The target, a DUF7662 domain-containing protein from Bacillota (possibly a single domain of it): MHRRKSNKGKYYPLEEYLMSCGSSCVKLSFEDLEKIIGDSLPPSASKHRTWWANGGHVQAFAWLRAGYKVEEVSLGDYVVFVKKEGFYGS

The starting design, a 92-residue minibinder: SSDDDDSDLKISVDDAAKILKKAYKEKGADPFDLAGILLAKAGVDDDDPEYDRKIGKVKKLAKKVLKKVKDDPELKKLVKEAIKILKKDADS

Predicted complex (target, then binder):
Amino acid sequence: MHRRKSNKGKYYPLEEYLMSCGSSCVKLSFEDLEKIIGDSLPPSASKHRTWWANGGHVQAFAWLRAGYKVEEVSLGDYVVFVKKEGFYGS
Amino acid sequence: SSDDDDSDLKISVDDAAKILKKAYKEKGADPFDLAGILLAKAGVDDDDPEYDRKIGKVKKLAKKVLKKVKDDPELKKLVKEAIKILKKDADS
Repeated sequence: MHRRKSNKGKYYPLEEYLMSCGSSCVKLSFEDLEKIIGDSLPPSASKHRTWWANGGHVQAFAWLRAGYKVEEVSLGDYVVFVKKEGFYGS
Repeated sequence: SSDDDDSDLKISVDDAAKILKKAYKEKGADPFDLAGILLAKAGVDDDDPEYDRKIGKVKKLAKKVLKKVKDDPELKKLVKEAIKILKKDADS
């Protein structure tokens, strides 16, 4: 199969999913996340809480640009995104 | 020879301190966020196969940052907590 070039980034589908959400609190299983992204999460996402930090990494920019932050993570199980007040995409 | 273990990181102590100060000022970045931001700015990518090994180096960087921010009691507290988080991740 073909190797993937970075057009919009691996986590762009998560950004789009969250931008479409109307909820202030979104809980997604890791399985749901992989379905949304269309790819597997890297091993570090299941091993390290710091992978889910709200800044710095490309995955964080995906949920932050959508107006959310990670509120809680249970490694290998689920993540909870909460909507940031005052966000509106600019 | 010297096995420059501390030379893998892409960020200085001064730049790291600046970045963490900015992160806490925006929305009160918690220690969890500070730890992850440090990893990212130090050049540890989301899918880095060396993620585990580099956490230890970033923990050492965070200890140096702690000395640079001792004039800010709130940030100092957050950096101390971030070091604990990095230690736990390094041990997993």

The site ran mainly from Pro42 to Val58 of the target. Its helical parts presented Lys47, Arg49, Thr50 and Trp51, while loops supplied His48 and the stretch from Ala53 to His57, where Gly55 and Gly56 offered backbone with no side chains.

The binder's second helix lay across this surface using Phe32, Asp33, Ile37, Leu39 and Ala40. The following loop contributed Val44, Asp46 and Asp47, and the third and fourth helices met target His48 and Thr50, notably through binder Tyr51 and Asp89. All structures and binding effects described here were computed rather than measured. Each round was made on, and compared with, the best design so far, called the working design.

Round 1 combined D33E and D48T, and the modelled interface deteriorated. Binder Asp33 had rested against target Asn54 and hydrogen-bonded to its backbone, whereas the longer glutamate only grazed it. In the binder's loop, Thr48 lost a marginal contact with target Ser44, Val44 and Asp46 lost their backbone hydrogen bonds, and Asp47 left target Pro42. Neither mutation was kept.

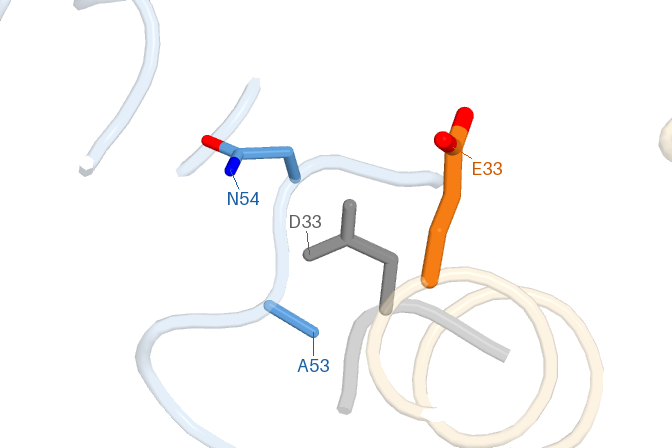
D33E beside target Ala53 and Asn54, with the old side chain in gray, the new one in orange and target residues in blue. Only one of the repeated predictions is pictured each time, with dashes for its possible hydrogen bonds; the text follows the consensus of the predictions, so the two can differ.

Round 2 introduced D46T and D89N, which together were expected to hurt. Binder Thr46 stayed against target Trp51 and reached His57 and Gln59, but lacked the hydrogen bonds that Asp46 had made to target Tyr11 and Trp51. Binder Asn89 still touched target His48 but no longer bonded to Thr50. Either loss of polar contacts could have been responsible, and the pair was dropped.

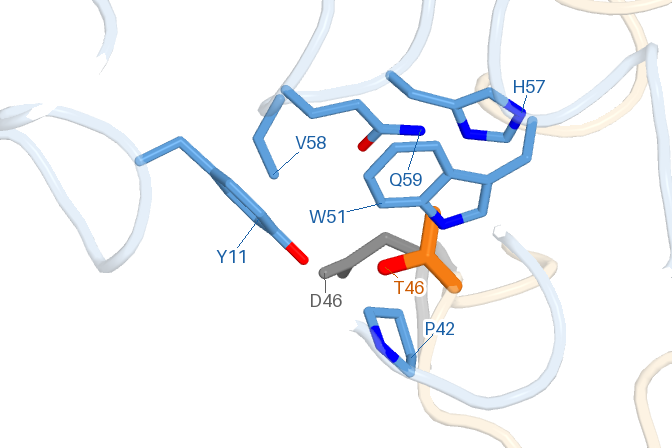
D46T among target Tyr11, Trp51, His57, Val58 and Gln59.

In round 3, D33E alone was predicted to be harmless, though no improvement. Binder Glu33 lay against target Asn54 without the hydrogen bond to its backbone, and the salt bridge from binder Asp52 to target Lys47 also disappeared. Neither interaction therefore seemed essential, and the setback in round 1 probably came from D48T or from the combination. The starting sequence remained the working design.

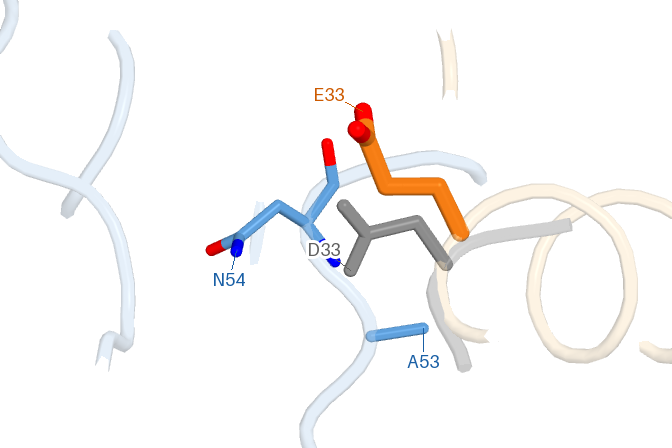
D33E next to target Ala53 and Asn54.

With D47V and D48N in round 4, the modelled interaction got weaker. Valine preserved the contact with target Pro42, while asparagine lost the faint one with target Ser44. Farther along the binder, Tyr51 stopped packing against target Trp51, and Ile55 left target His48. Removing neighbouring negative charges from the loop may have altered how the third helix sat. Both mutations were discarded.

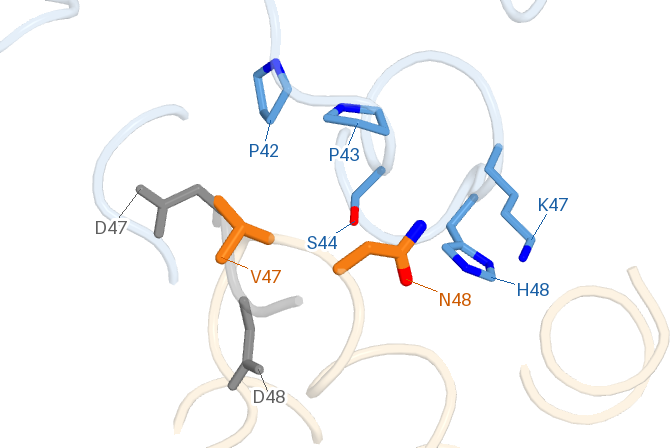
D47V and D48N near target Pro42, Pro43, Ser44, Lys47 and His48.

Round 5 brought D30N and F32T, and the design was predicted to bind more tightly. Binder Phe32, in the second helix, had spread across target Arg49, Trp52 and Ala53, whereas the smaller, more polar threonine touched only Arg49. Binder position 30 made no lasting contact in either form. The contacts did not explain the gain, although they suggested that the aromatic ring was dispensable. Both mutations entered the working design.

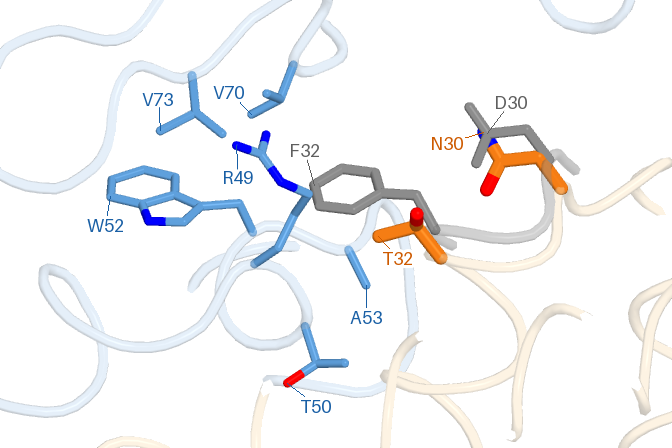
F32T and D30N, with target residues including Arg49, Thr50, Trp52 and Ala53.

T32W and D52Q followed in round 6, and the modelled interface deteriorated sharply. Despite its bulk, tryptophan reached only target Arg49, as threonine had. In the binder's third helix, neutral Gln52 gave up the salt bridge to target Lys47 and the hydrogen bond to target His48. Binder Val44 and Asp46 lost hydrogen bonds too. Since that salt bridge had vanished harmlessly in round 3, its loss alone was an unlikely explanation. The pair was rejected.

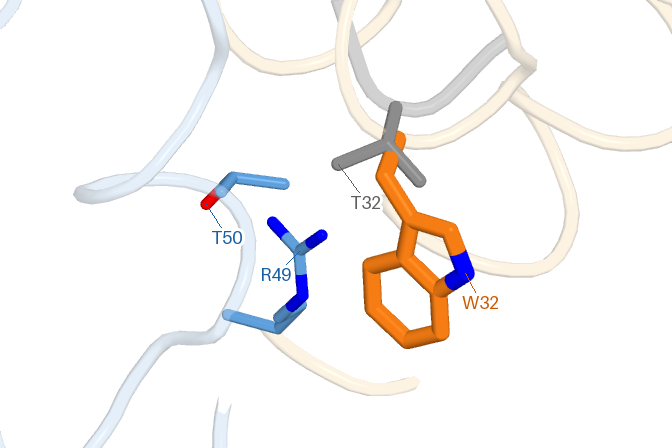
T32W beside target Arg49 and Thr50.

Round 7 paired L39M with D89H and was predicted to be very harmful. Methionine lay against target Thr50 as leucine had. Binder Asp89 had hydrogen-bonded to the backbone of target Arg49 and Thr50, a role well suited to a compact carboxylate. Histidine bonded to target His48 and Thr50 but missed that backbone, and the contacts of the binder's loop rearranged. The lost backbone bonds were a plausible cause, though not an isolated one, and neither mutation was retained.

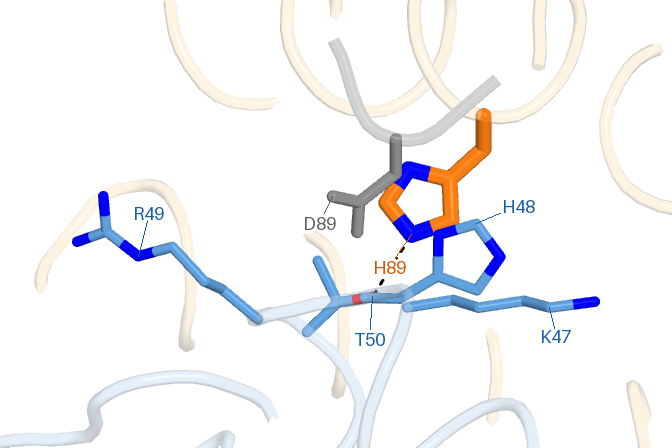
D89H with target Lys47, His48, Arg49 and Thr50.

After T32D and A35L in round 8, the design was predicted to bind much more weakly. Binder Asp32 met target Ala53 and Asn54 in place of Arg49, and Leu35 pressed on target Thr50 and Ala53, where alanine had only brushed Thr50. Meanwhile, binder Asp33 and Ile37 lost their hold on target Asn54 and Gly55, respectively. Added bulk or charge may have shifted the second helix, creating new contacts at the expense of existing ones. The working design stayed as it was.

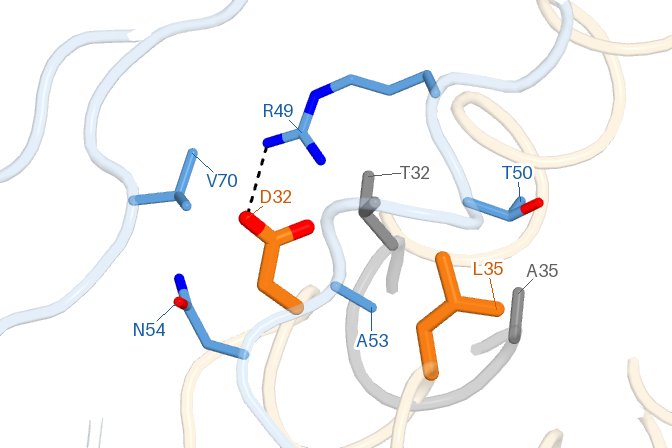
T32D and A35L near target Arg49, Thr50, Ala53 and Asn54.

In round 9 the mutations were D6I and K88A, and the modelled interface improved. Binder position 6 lay in a loop near the amino terminus and position 88 in the fourth helix, and neither engaged the target consistently before or after. Each mutation replaced a charged side chain with a nonpolar one, but the contacts offered no reason for the benefit. Both were carried forward.

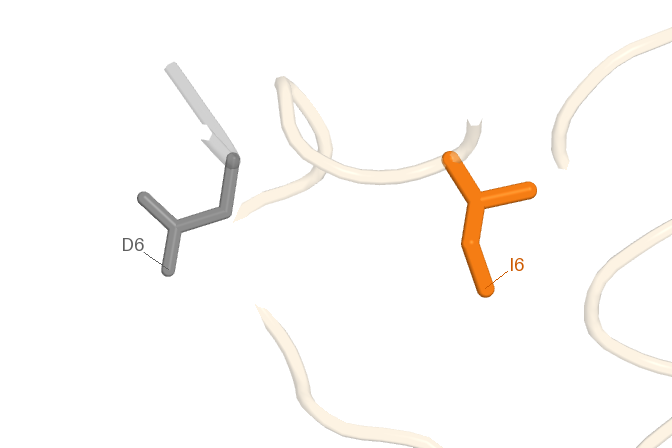
D6I, with the old binder laid onto the new pose and no target residue near enough to draw.

Round 10 tried I37R and A40Q, a pair expected to hurt considerably. Binder Ile37 had rested on target Gly55, while arginine merely skimmed Asn54, Gly55 and Gly56. Binder Gln40 retained alanine's contacts with target Gly56 and His57. Glycines let a partner helix approach closely, and long polar side chains probably fitted that arrangement poorly. Neither mutation was adopted.

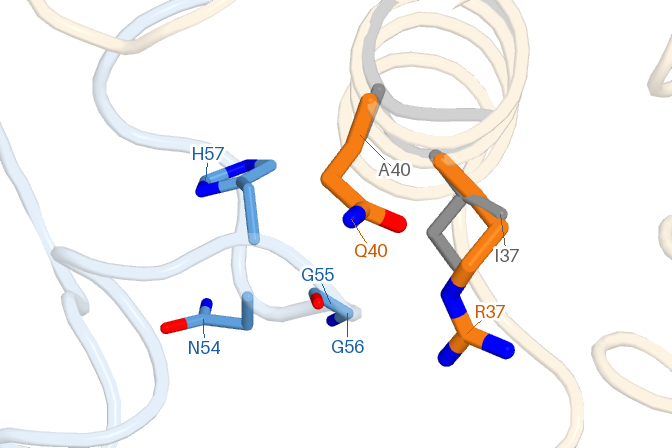
I37R and A40Q along target Asn54, Gly55, Gly56 and His57.

Round 11 made A35Q and D45S, and the modelled interaction got far weaker. Binder Ala35 had been just within reach of target Thr50, as had the loop residue Asp45 of target His57. The mutant could not be placed reliably on the target, so its contacts could not be interpreted. Crowding at binder position 35 would agree with round 8 but remained a conjecture. The pair was set aside.

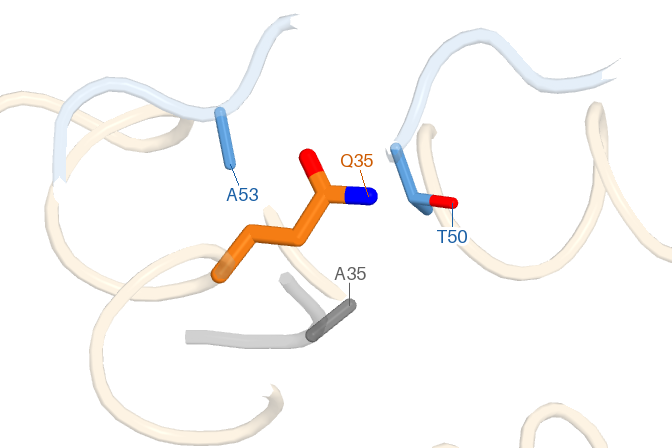
A35Q with target Thr50 and Ala53.

T32I and A40V, in round 12, were predicted to be strongly harmful. Binder Ile32 settled against target Arg49 and Ala53, which threonine by then touched only lightly, and Val40 remained on target Gly56 and His57. However, binder Ile37 left target Gly55, and hydrogen bonds disappeared between binder Val44 and target His57 and between binder Tyr51 and target Trp51. A branched side chain at position 40 may have held the helix away, though T32I could have contributed. Both were dropped.

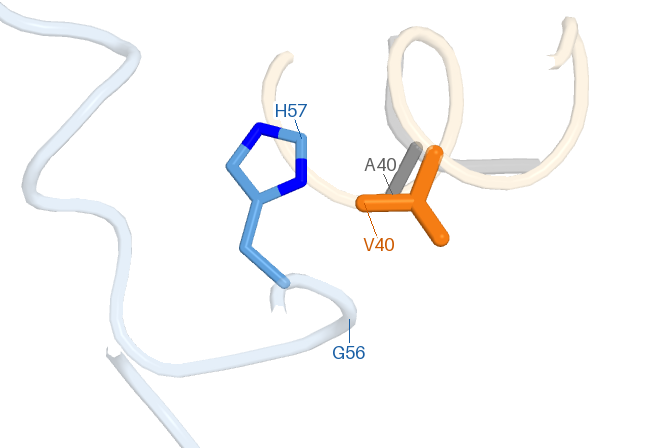
A40V beside target Gly56 and His57.

Round 13 placed D45N and D46W in the binder's loop, and the design was predicted to bind more weakly. Asn45 had no persistent partner. Trp46 spread over target Ser44, His48, Thr50, Trp51 and His57 and hydrogen-bonded to Thr50, but the aspartate's bonds to target Tyr11 and Trp51 were gone. Binder Val44 also lost its bond to target His57, and binder Asp47 left target Pro42. Broader packing apparently did not make up for the disturbed loop, and the mutations were not kept.

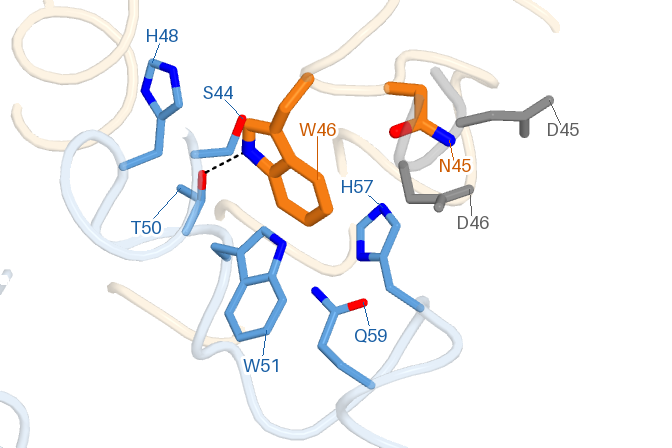
D46W and D45N near target Ser44, His48, Thr50, Trp51 and His57, with the old binder laid onto the new pose.

When round 14 combined A35Q with D89M, the modelled interface deteriorated greatly. No trustworthy arrangement of the complex emerged. Methionine lacked the carboxylate with which binder Asp89 had engaged target Arg49 and Thr50, but A35Q had also been present when placement failed in round 11. Suspicion thus fell on both mutations, and the working design was unchanged.

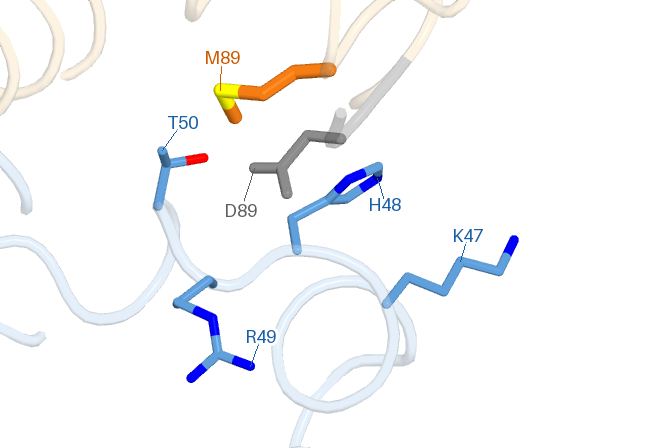
D89M with target Lys47, His48, Arg49 and Thr50.

Round 15 tested K59R alone, which was predicted to be helpful. Neither lysine nor arginine at this position in the binder's third helix made sustained contact with the target. Elsewhere, binder Thr32 settled against target Arg49, and binder Asp33 gained a hydrogen bond to target Asn54. Binder Asp46 left target Tyr11 and bonded to target Trp51 through its side chain instead of its backbone. The benefit was presumably indirect, perhaps through an adjustment in how the binder's helices packed. Arg59 joined the working design.

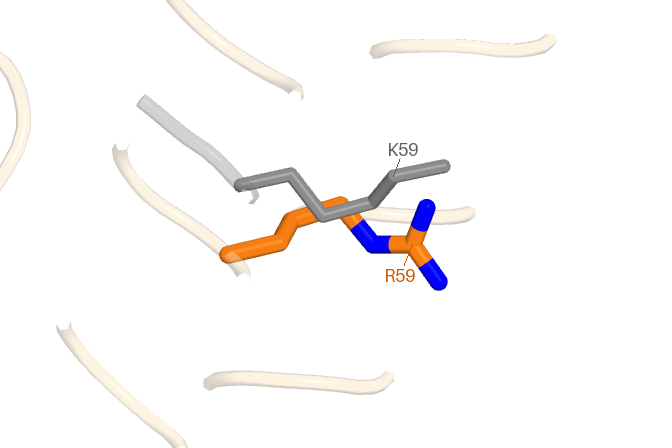
K59R, with no target residue near enough to draw.

With L39F in round 16, the modelled interaction became much weaker. Binder Leu39 had sat against target Thr50, whereas phenylalanine lost that contact and only grazed target His57. New packing between binder Asp46 and target Trp51 did not compensate. The broad, rigid ring probably could not occupy leucine's space, suggesting that shape mattered here as well as hydrophobicity. Leucine stayed.

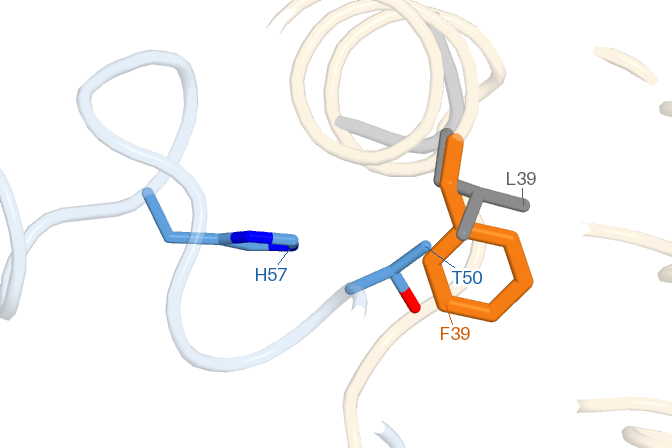
L39F near target Thr50 and His57.

Round 17 introduced I37D, which was expected to hurt badly. Binder Ile37 had covered target Gly55, but aspartate made only glancing contact with Gly56. The hydrogen bonds gained in round 15 disappeared, and binder Asp46 returned to target Tyr11. A charge is costly to shield from water without a partner, so this result, together with the arginine in round 10, suggested that the position needed a nonpolar side chain. Isoleucine was retained.

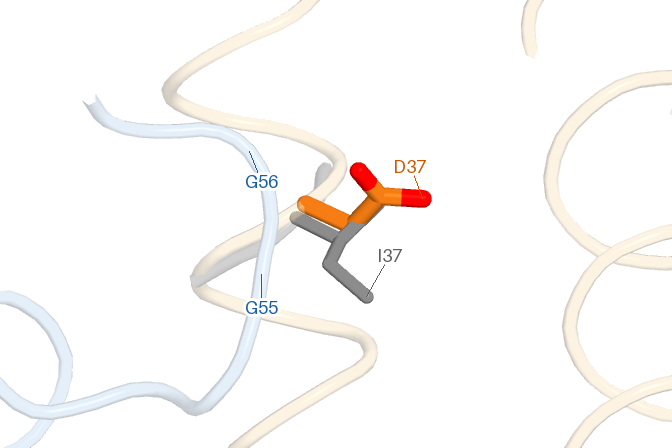
I37D beside target Gly55 and Gly56.

In round 18, D89S and S92E gave a design predicted to bind far more weakly. Binder Ser89 bonded to target His48 through its own backbone but reproduced none of the aspartate's bonds to target Arg49 and Thr50. At the binder's carboxyl terminus, Glu92 lost the hydrogen bond that serine had made to the backbone of target Lys47. Binder Asp46 also lost its bond to target Trp51. The short, neutral Ser89 was probably a poor substitute, though S92E may have shared the blame. Neither was kept.

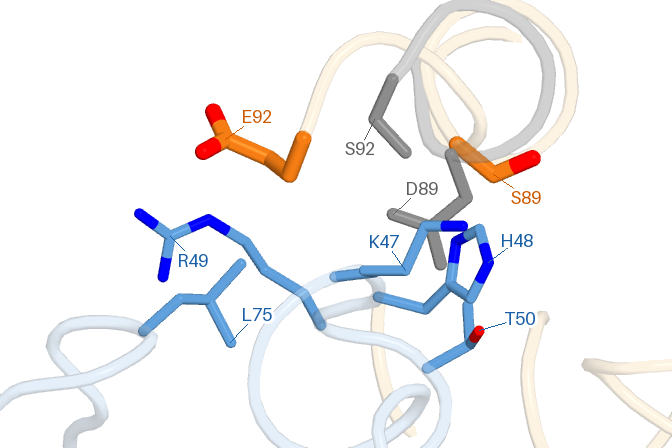
D89S and S92E with target Lys47, His48, Arg49, Thr50 and Leu75.

The best design overall was the working design from round 15, carrying D6I, D30N, F32T, K59R and K88A: SSDDDISDLKISVDDAAKILKKAYKEKGANPTDLAGILLAKAGVDDDDPEYDRKIGKVRKLAKKVLKKVKDDPELKKLVKEAIKILKADADS

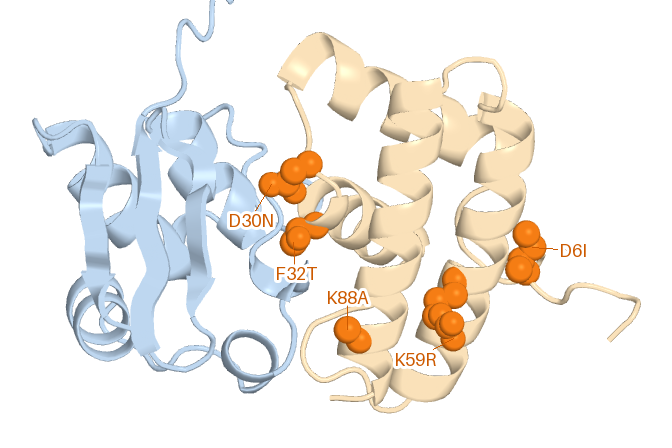
The whole final complex, with the target in pale blue, the binder in pale orange and side chains that differ from the start as orange spheres.

Its modelled interface was far better than that of the starting design and was predicted with confidence. Of the retained mutations, only F32T touched the target directly, so positions outside the interface deserved attention too.

The predictions favored a second helix lying close against the target, with aliphatic Ile37 on target Gly55 and Leu39 on target Thr50. These had the firmest support, since a charge at binder position 37 or an aromatic ring at 39 was enough alone to do large predicted harm. Paired mutations suggested, less certainly, keeping binder positions 35 and 40 as small as alanine and using a modest side chain such as threonine at 32. Binder position 33 accepted either aspartate or glutamate against target Asn54.

Around that core, the predictions favored well-placed polar groups: binder Asp89 against the backbone of target Arg49 and Thr50, binder Ser92 at target Lys47, and an aspartate-rich loop that let binder Val44 and Asp46 hydrogen-bond to target His57 and Trp51, respectively. Every design that replaced Asp89 or an aspartate in that loop was predicted to bind more weakly, although each carried a second mutation. The predictions therefore argued against removing those carboxylates, putting charges against the target's glycines, or adding bulk that won new contacts by displacing established ones.